Mutating a minibinder against FlgB

The target is the flagellar basal body rod protein FlgB from Desulfallaceae.

Target sequence: MSILNDTLSIILTKQLDTCTLRQRVIANNIANFNTPGFKKSEVSFQQQLKKALDDSHVKQNNNLAELTPKIVQVKNTAMKADGNNVDIDQEMVNLATNTLLYRLATRVKSDKGNILSYVIKGGS

Starting binder sequence: SNMDPATTMALQELLPVIIIAILFTIKALERTIKDNPPGSKKAEKAKRDLKKNKKARKKYEALQRKVNQ

The two are predicted to dock like this:
């Protein structure tokens, strides 16, 4: 028997795990911005989550704990002359976005569901 | 709006995650109502929780539309 109010907590925990993994991946990309031939990696989670939702229409939804983020190497973006495709300015933006995503997901998980509305209204 | 780009991008990524989690919860609650006797404690609690989750879904979908403008 599943605990129905735990589903959001499980999925947000997986989002937090994704953010932790992504921080390491971004740091590795930045550390290699001058490494000839280096190809950056990204972390995917939303696609796996959407597929799990689609599959739950056919199967019972008891496997959310098995959702895992995936590290994906990026091959088809603009490359520098040495074959390196790291854009360090973009990686710094990705790091800031990931940090804020972690903080926002933590707030939602702590049962302060109104915090997102406040953050948006407080900015305007 | 005048949110900074990092906040906008973070919300664009997080809101679908929250909405999908709510959809999973709604589906599980609808099954609980179907699988239990009408008027039972479990079915009645699930109906109350379903109303809350449907309201939350609408709130987060509206927020998502605002962020994506």
């Amino acid at each position: 028997m599943s605990i129905l109010n735990d589903t959001l907590s499980i999925i947000l925990t997986k989002q937090l795990d994704t953010c932790t993994l992504r921080q390491r991946v971004i740091a590795n990309n930045i550390a290699n911005f001058n490494t000839p031939g280096f190809k950056k990696s990204e972390v995917s989670f939303q696609q796996q989550l959407k597929k799990a939702l689609d599959d739950s229409h056919v199967k019972q939804n008891n496997n959310l704990a098995e959702l895992t983020p995936k590290i994906v190497q990026v091959k088809n973006t603009a490359m520098k002359a040495d074959g390196n495709n790291v854009d360090i300015d973009q990686e710094m933006v990705n790091l800031a976005t990931n940090t804020l995503l972690y903080r926002l997901a933590t707030r939602v998980k702590s049962d302060k569901g109104n915090i997102l509305s406040y953050v948006i209204k407080g900015g305007s | 709006s005048n949110m900074d780009p990092a906040t906008t991008m973070a919300l664009q990524e997080l809101l679908p995650v929250i909405i999908i989690a709510i959809l999973f919860t709604i589906k599980a609650l609808e099954r609980t109502i179907k699988d239990n006797p009408p008027g039972s404690k479990k079915a009645e609690k699930a109906k109350r929780d379903l109303k809350k989750n449907k309201k939350a879904r609408k709130k987060y979908e509206a927020l998502q539309r605002k962020v994506n403008q």

Nothing here is measured in a lab: every structure and every effect comes from a computer prediction.

Problem: The starting binder is the first working design. What would you expect if it received L14K, in its first helix?

Solution: Expect far weaker binding. Binder L14 rests against the target's L101, L104 and A105, and with lysine there the model cannot place the binder reliably. Burying a charge among these nonpolar side chains is probably too costly. L14 stays.

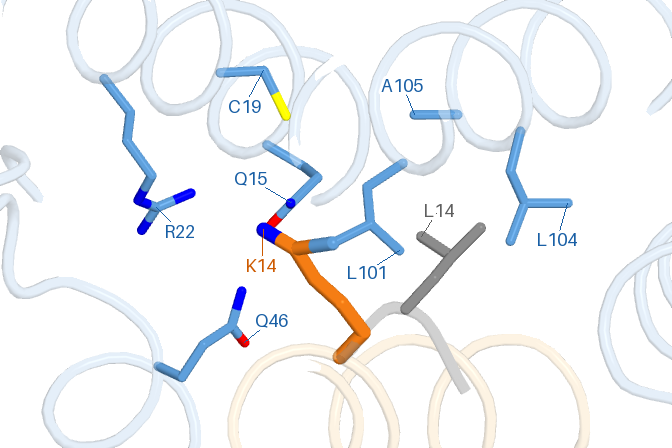
L14K near target L101, L104 and A105, with the old side chain gray, the new one orange and target residues blue. In every panel, a dashed line is a polar contact in that particular model; a bond that most other predictions lack is treated as absent in the text.

Problem: How would binding shift if the first helix took on F24I?

Solution: It is predicted to strengthen. Isoleucine keeps the phenylalanine's contacts with target T7, A52 and L53 but gives up I11 and L64. Elsewhere, binder L14, L63 and K66 gain contacts with target L116, S117 and I120, respectively. The smaller side chain may let the whole binder settle more snugly. F24I joins the working design.

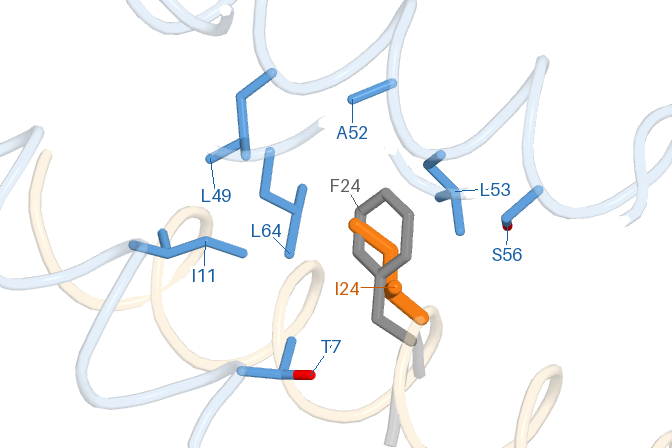
F24I among target T7, I11, A52, L53 and L64.

Problem: Does the V17T variant, one helical turn from L14, bind less or more avidly than the working design?

Solution: More avidly, by prediction. Threonine is shaped like valine and still meets target L49, while its hydroxyl allows new hydrogen bonds to target Q15 and Q46. Binder E13 also gains a hydrogen bond to Q15. This partly polar site seems to suit a side chain that can both pack and bond. V17T is carried forward.

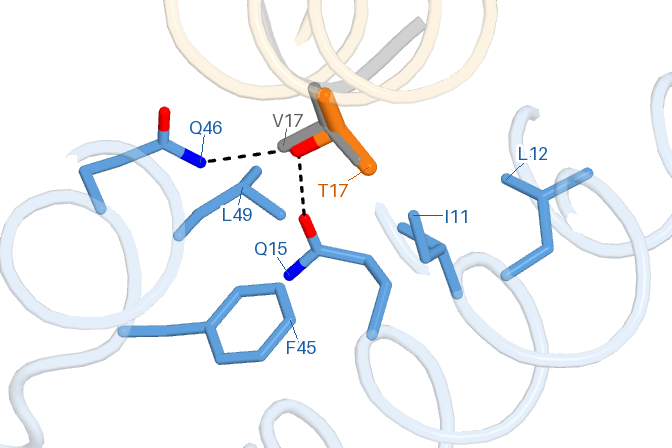
V17T beside target Q15, Q46 and L49.

Problem: Does L11R, early in the first helix, strengthen or weaken the complex?

Solution: It weakens the modelled complex. Leucine lies against target L104 and I120, whereas arginine only grazes L104. Binder M3 also loses its hold on target V119 and I120. A charged side chain is probably a poor partner for this greasy surface, and L11 is kept.

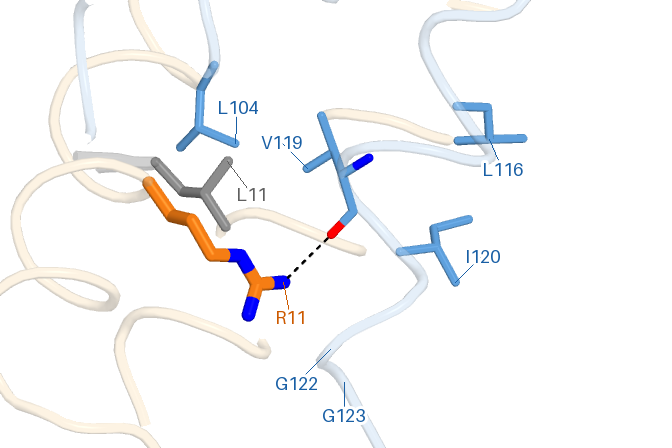
L11R near target L104, V119 and I120.

Problem: Does A21F, midway along the first helix, sacrifice binding strength?

Solution: Yes, a great deal of predicted strength is lost. The alanine's methyl group nestles against target L8 and I11, and with phenylalanine no trustworthy arrangement emerges. The helix probably runs too close to the target here to admit a ring. A21 remains.

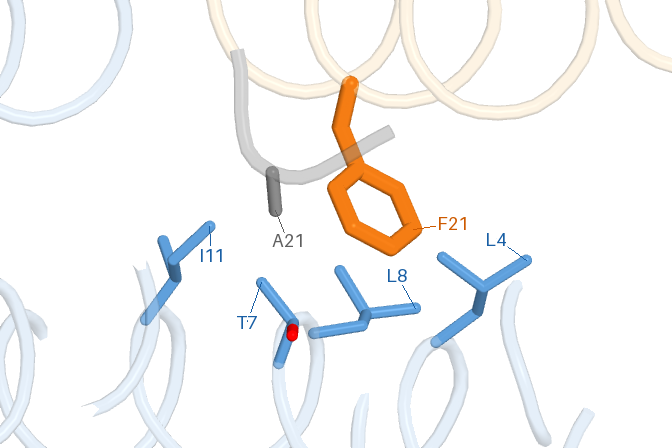
A21F facing target L8 and I11.

Problem: What would you expect if this step applied L14M?

Solution: Expect weaker binding. Methionine still reaches target L101, L104 and A105 but misses L116, and binder E13 loses a backbone hydrogen bond with target Q46. Nonpolar character alone seems insufficient, and leucine's branched shape may fill the site better. The working design keeps L14.

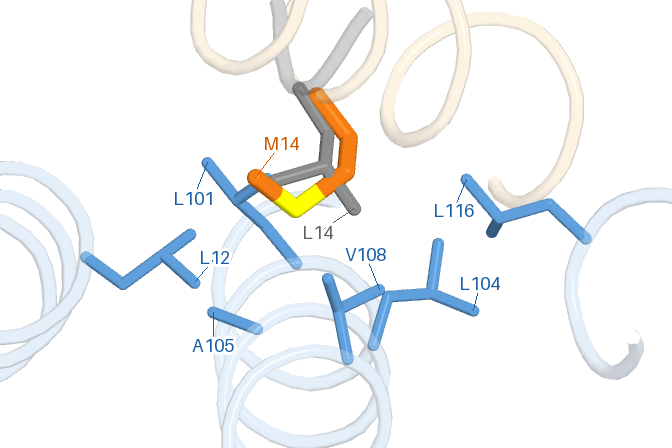
L14M among target L101, L104, A105 and L116.

Problem: How would binding shift if the binder took on E13K at the neighboring position?

Solution: It is predicted to weaken sharply. Binder E13 forms a salt bridge with target R22, a hydrogen bond to Q15 and a backbone hydrogen bond with Q46. Lysine loses all three and simply lies against target T97 and L101. Bringing a positive charge toward R22 probably adds to the damage. E13 is retained.

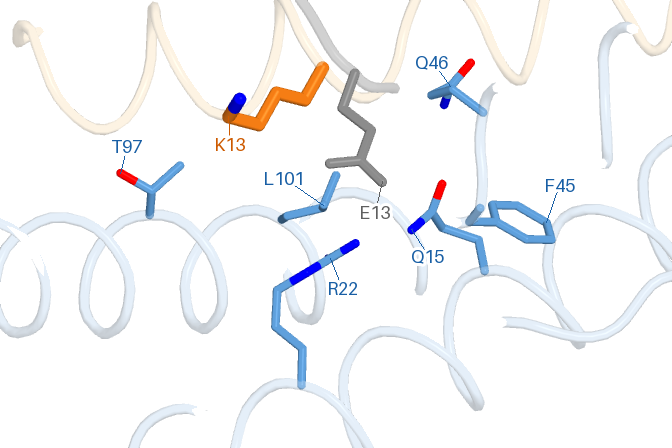
E13K near target Q15, R22, Q46 and L101.

Problem: Does the N53T variant, altered in the second helix, bind less or more avidly than the working design?

Solution: About equally avidly, the model suggests. Asparagine leans on target L4, which threonine hardly reaches. That contact may matter little, or a new one between binder I24 and target L64 may help offset it. The mutation is not adopted.

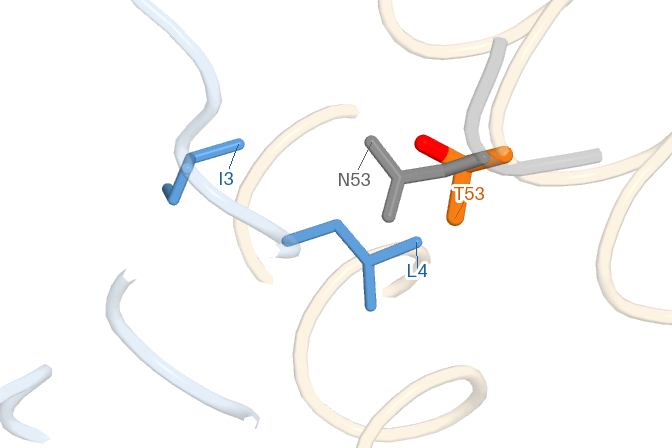
N53T next to target I3 and L4.

Problem: Does L14E strengthen or weaken the complex?

Solution: It greatly weakens the predicted complex. Glutamate replaces the leucine held among target L101, L104, A105 and L116, and the model finds no dependable binding geometry. Both charges fare much worse than methionine, which itself trails leucine, so the site appears to need a nonpolar side chain of the proper shape. L14 stays.

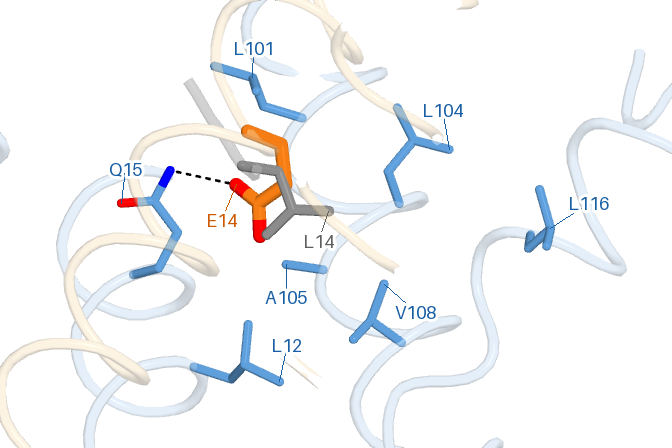
L14E amid target L101, L104, A105 and L116.

Problem: Does I18Q, in the first helix, sacrifice binding strength?

Solution: Yes, computed strength falls steeply. Isoleucine spans target L8 and V108, while glutamine touches only L8. The penalty probably reflects both the lost packing and a polar amide placed between hydrocarbon side chains that offer it no hydrogen bonds. I18 is kept.

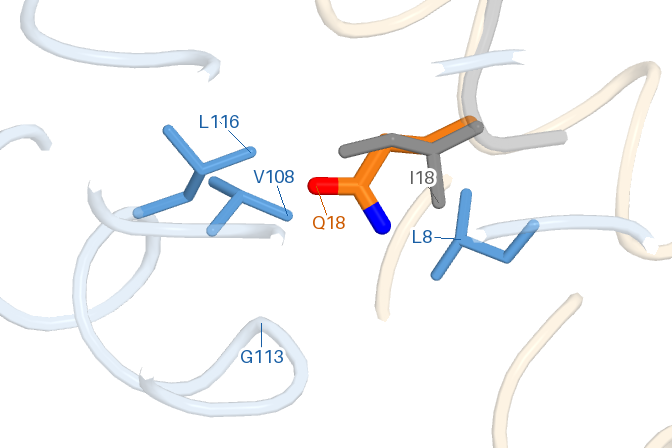
I18Q by target L8 and V108.

Problem: What would you expect if L63M were applied to the second helix?

Solution: Expect roughly unchanged binding. Methionine preserves leucine's contacts with target S117 and I120 and adds L116, while binder R31 loses a hydrogen bond to the backbone of target S56. Either nonpolar side chain seems adequate here, and the working design keeps L63.

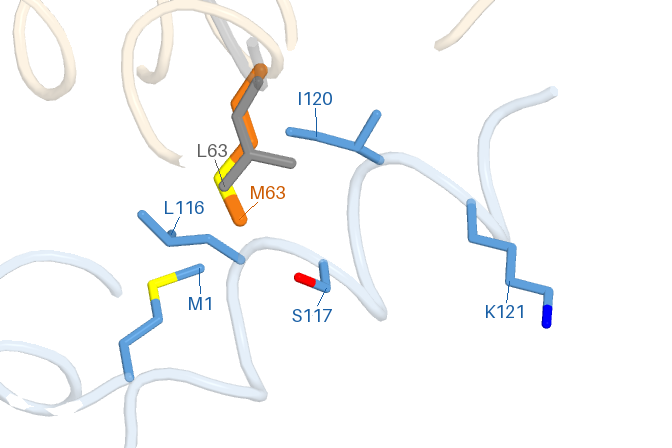
L63M against target L116, S117 and I120.

Problem: How would binding shift if the first helix took on I20V?

Solution: It is predicted to stay about the same. Valine is one carbon smaller, yet meets the same target residues, L49 and L53, so the extra carbon appears dispensable. A new hydrogen bond from binder K59 to target N114 brings no clear benefit. I20 remains.

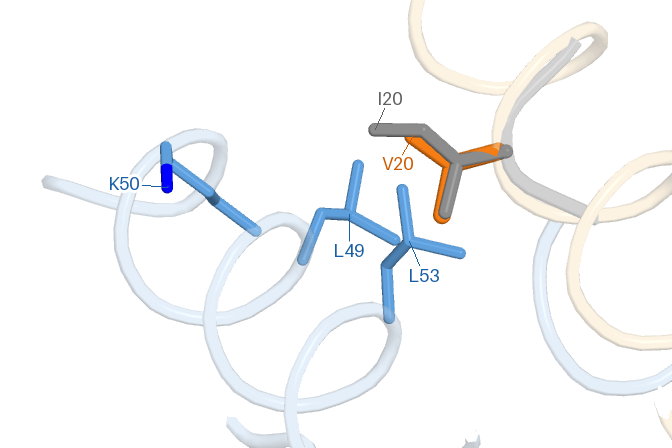
I20V beside target L49 and L53.

Problem: Does the A6T variant, changed near the start of the first helix, bind less or more avidly than the working design?

Solution: Predicted binding is about equal. Threonine keeps alanine's contact with target A96 and adds T97, and binder T7 now meets target L100. This edge of the interface seems to have room for a larger residue without rewarding it. A6 stays.

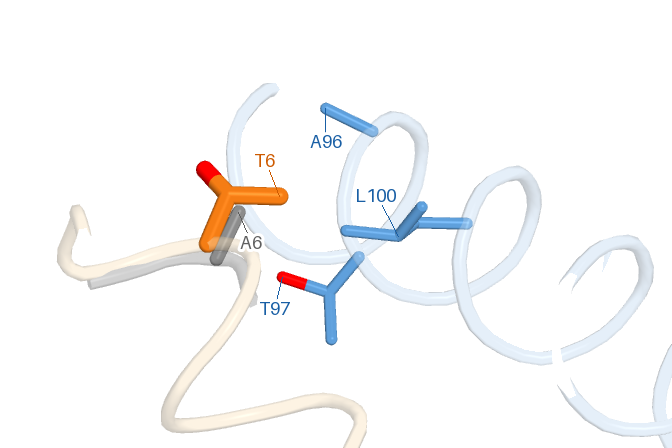
A6T near target A96, T97 and L100.

Problem: Does R31K, late in the first helix, strengthen or weaken the complex?

Solution: It does neither, according to the model. Arginine hydrogen-bonds to the backbone of target S56, K59 and Q60, while lysine merely rests against Q60. Those bonds may be worth little because water can satisfy the same groups. R31 is left in place.

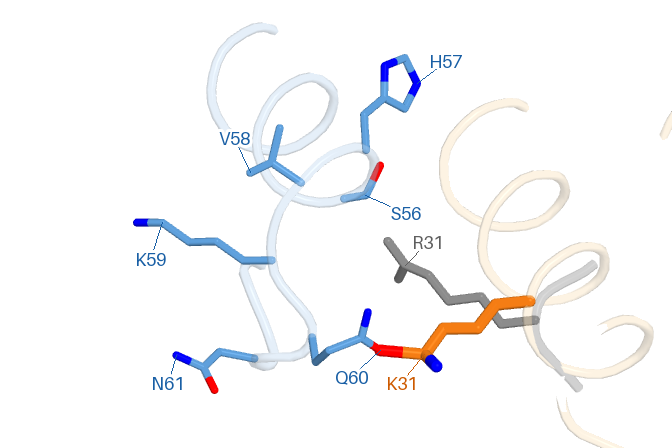
R31K alongside target S56, K59 and Q60.

Problem: Does R31E sacrifice binding strength?

Solution: No, predicted strength is largely preserved. Glutamate also forgoes arginine's hydrogen bonds and lies against target K59 instead of Q60. Together with the lysine result, this suggests that neither those bonds nor the sign of the charge matters much. The working design is unchanged.

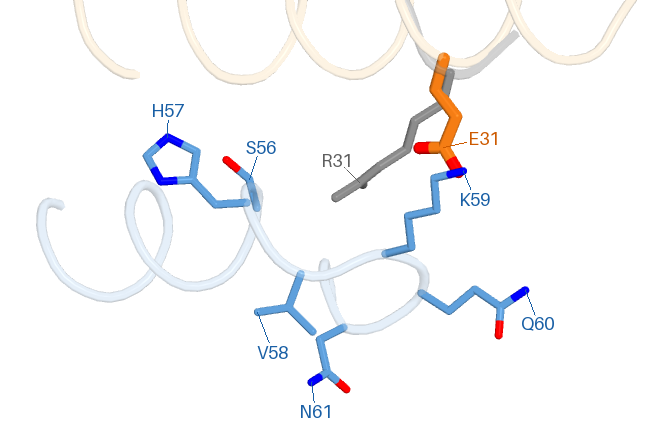
R31E near target S56, K59 and Q60.

Problem: What would you expect if K27A were applied to the first helix?

Solution: Expect binding to stay roughly level. Lysine lies along target S56 and H57 and hydrogen-bonds to H57, whereas alanine only brushes the pair. Like position 31, this one probably contributes little. K27A is not carried forward.

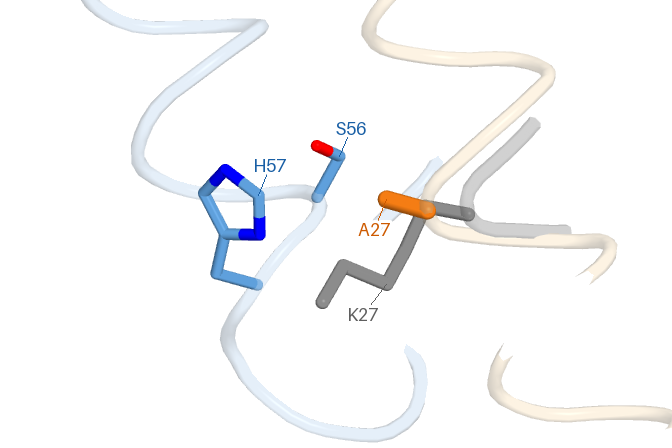
K27A next to target S56 and H57.

The best design overall carries V17T/F24I. It is predicted to bind far better than the starting binder, and its interface is modelled with confidence.

Final binder sequence: SNMDPATTMALQELLPTIIIAILITIKALERTIKDNPPGSKKAEKAKRDLKKNKKARKKYEALQRKVNQ

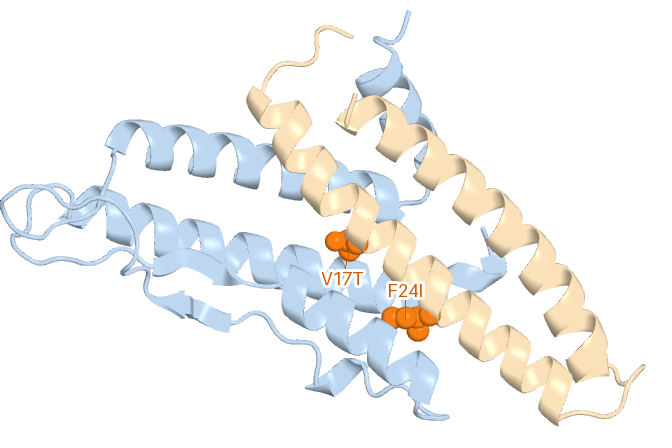
The whole final complex, with the target pale blue, the binder pale orange and the V17T/F24I side chains as orange spheres.

The predictions favor a binder whose first helix presents a closely fitted nonpolar face to FlgB. Binder L11 covers target L104 and I120, L14 sits among L101, L104, A105 and L116, and I18 spans L8 and V108. Size appears to matter too, with alanine preferred to phenylalanine at binder position 21, against target L8 and I11, and isoleucine preferred to it at 24, against A52 and L53.

Beside that face, the predictions favor matched polar groups: binder E13 paired with target R22 and Q15, and binder T17 bonded to target Q15 and Q46. Binder positions 6, 20, 27, 31, 53 and 63 tolerate the mutations tried without clear gain. The changes to avoid, by these predictions, are charge at 11 or 14, methionine at 14, a polar side chain at 18, a bulky ring at 21 and a positive charge at 13.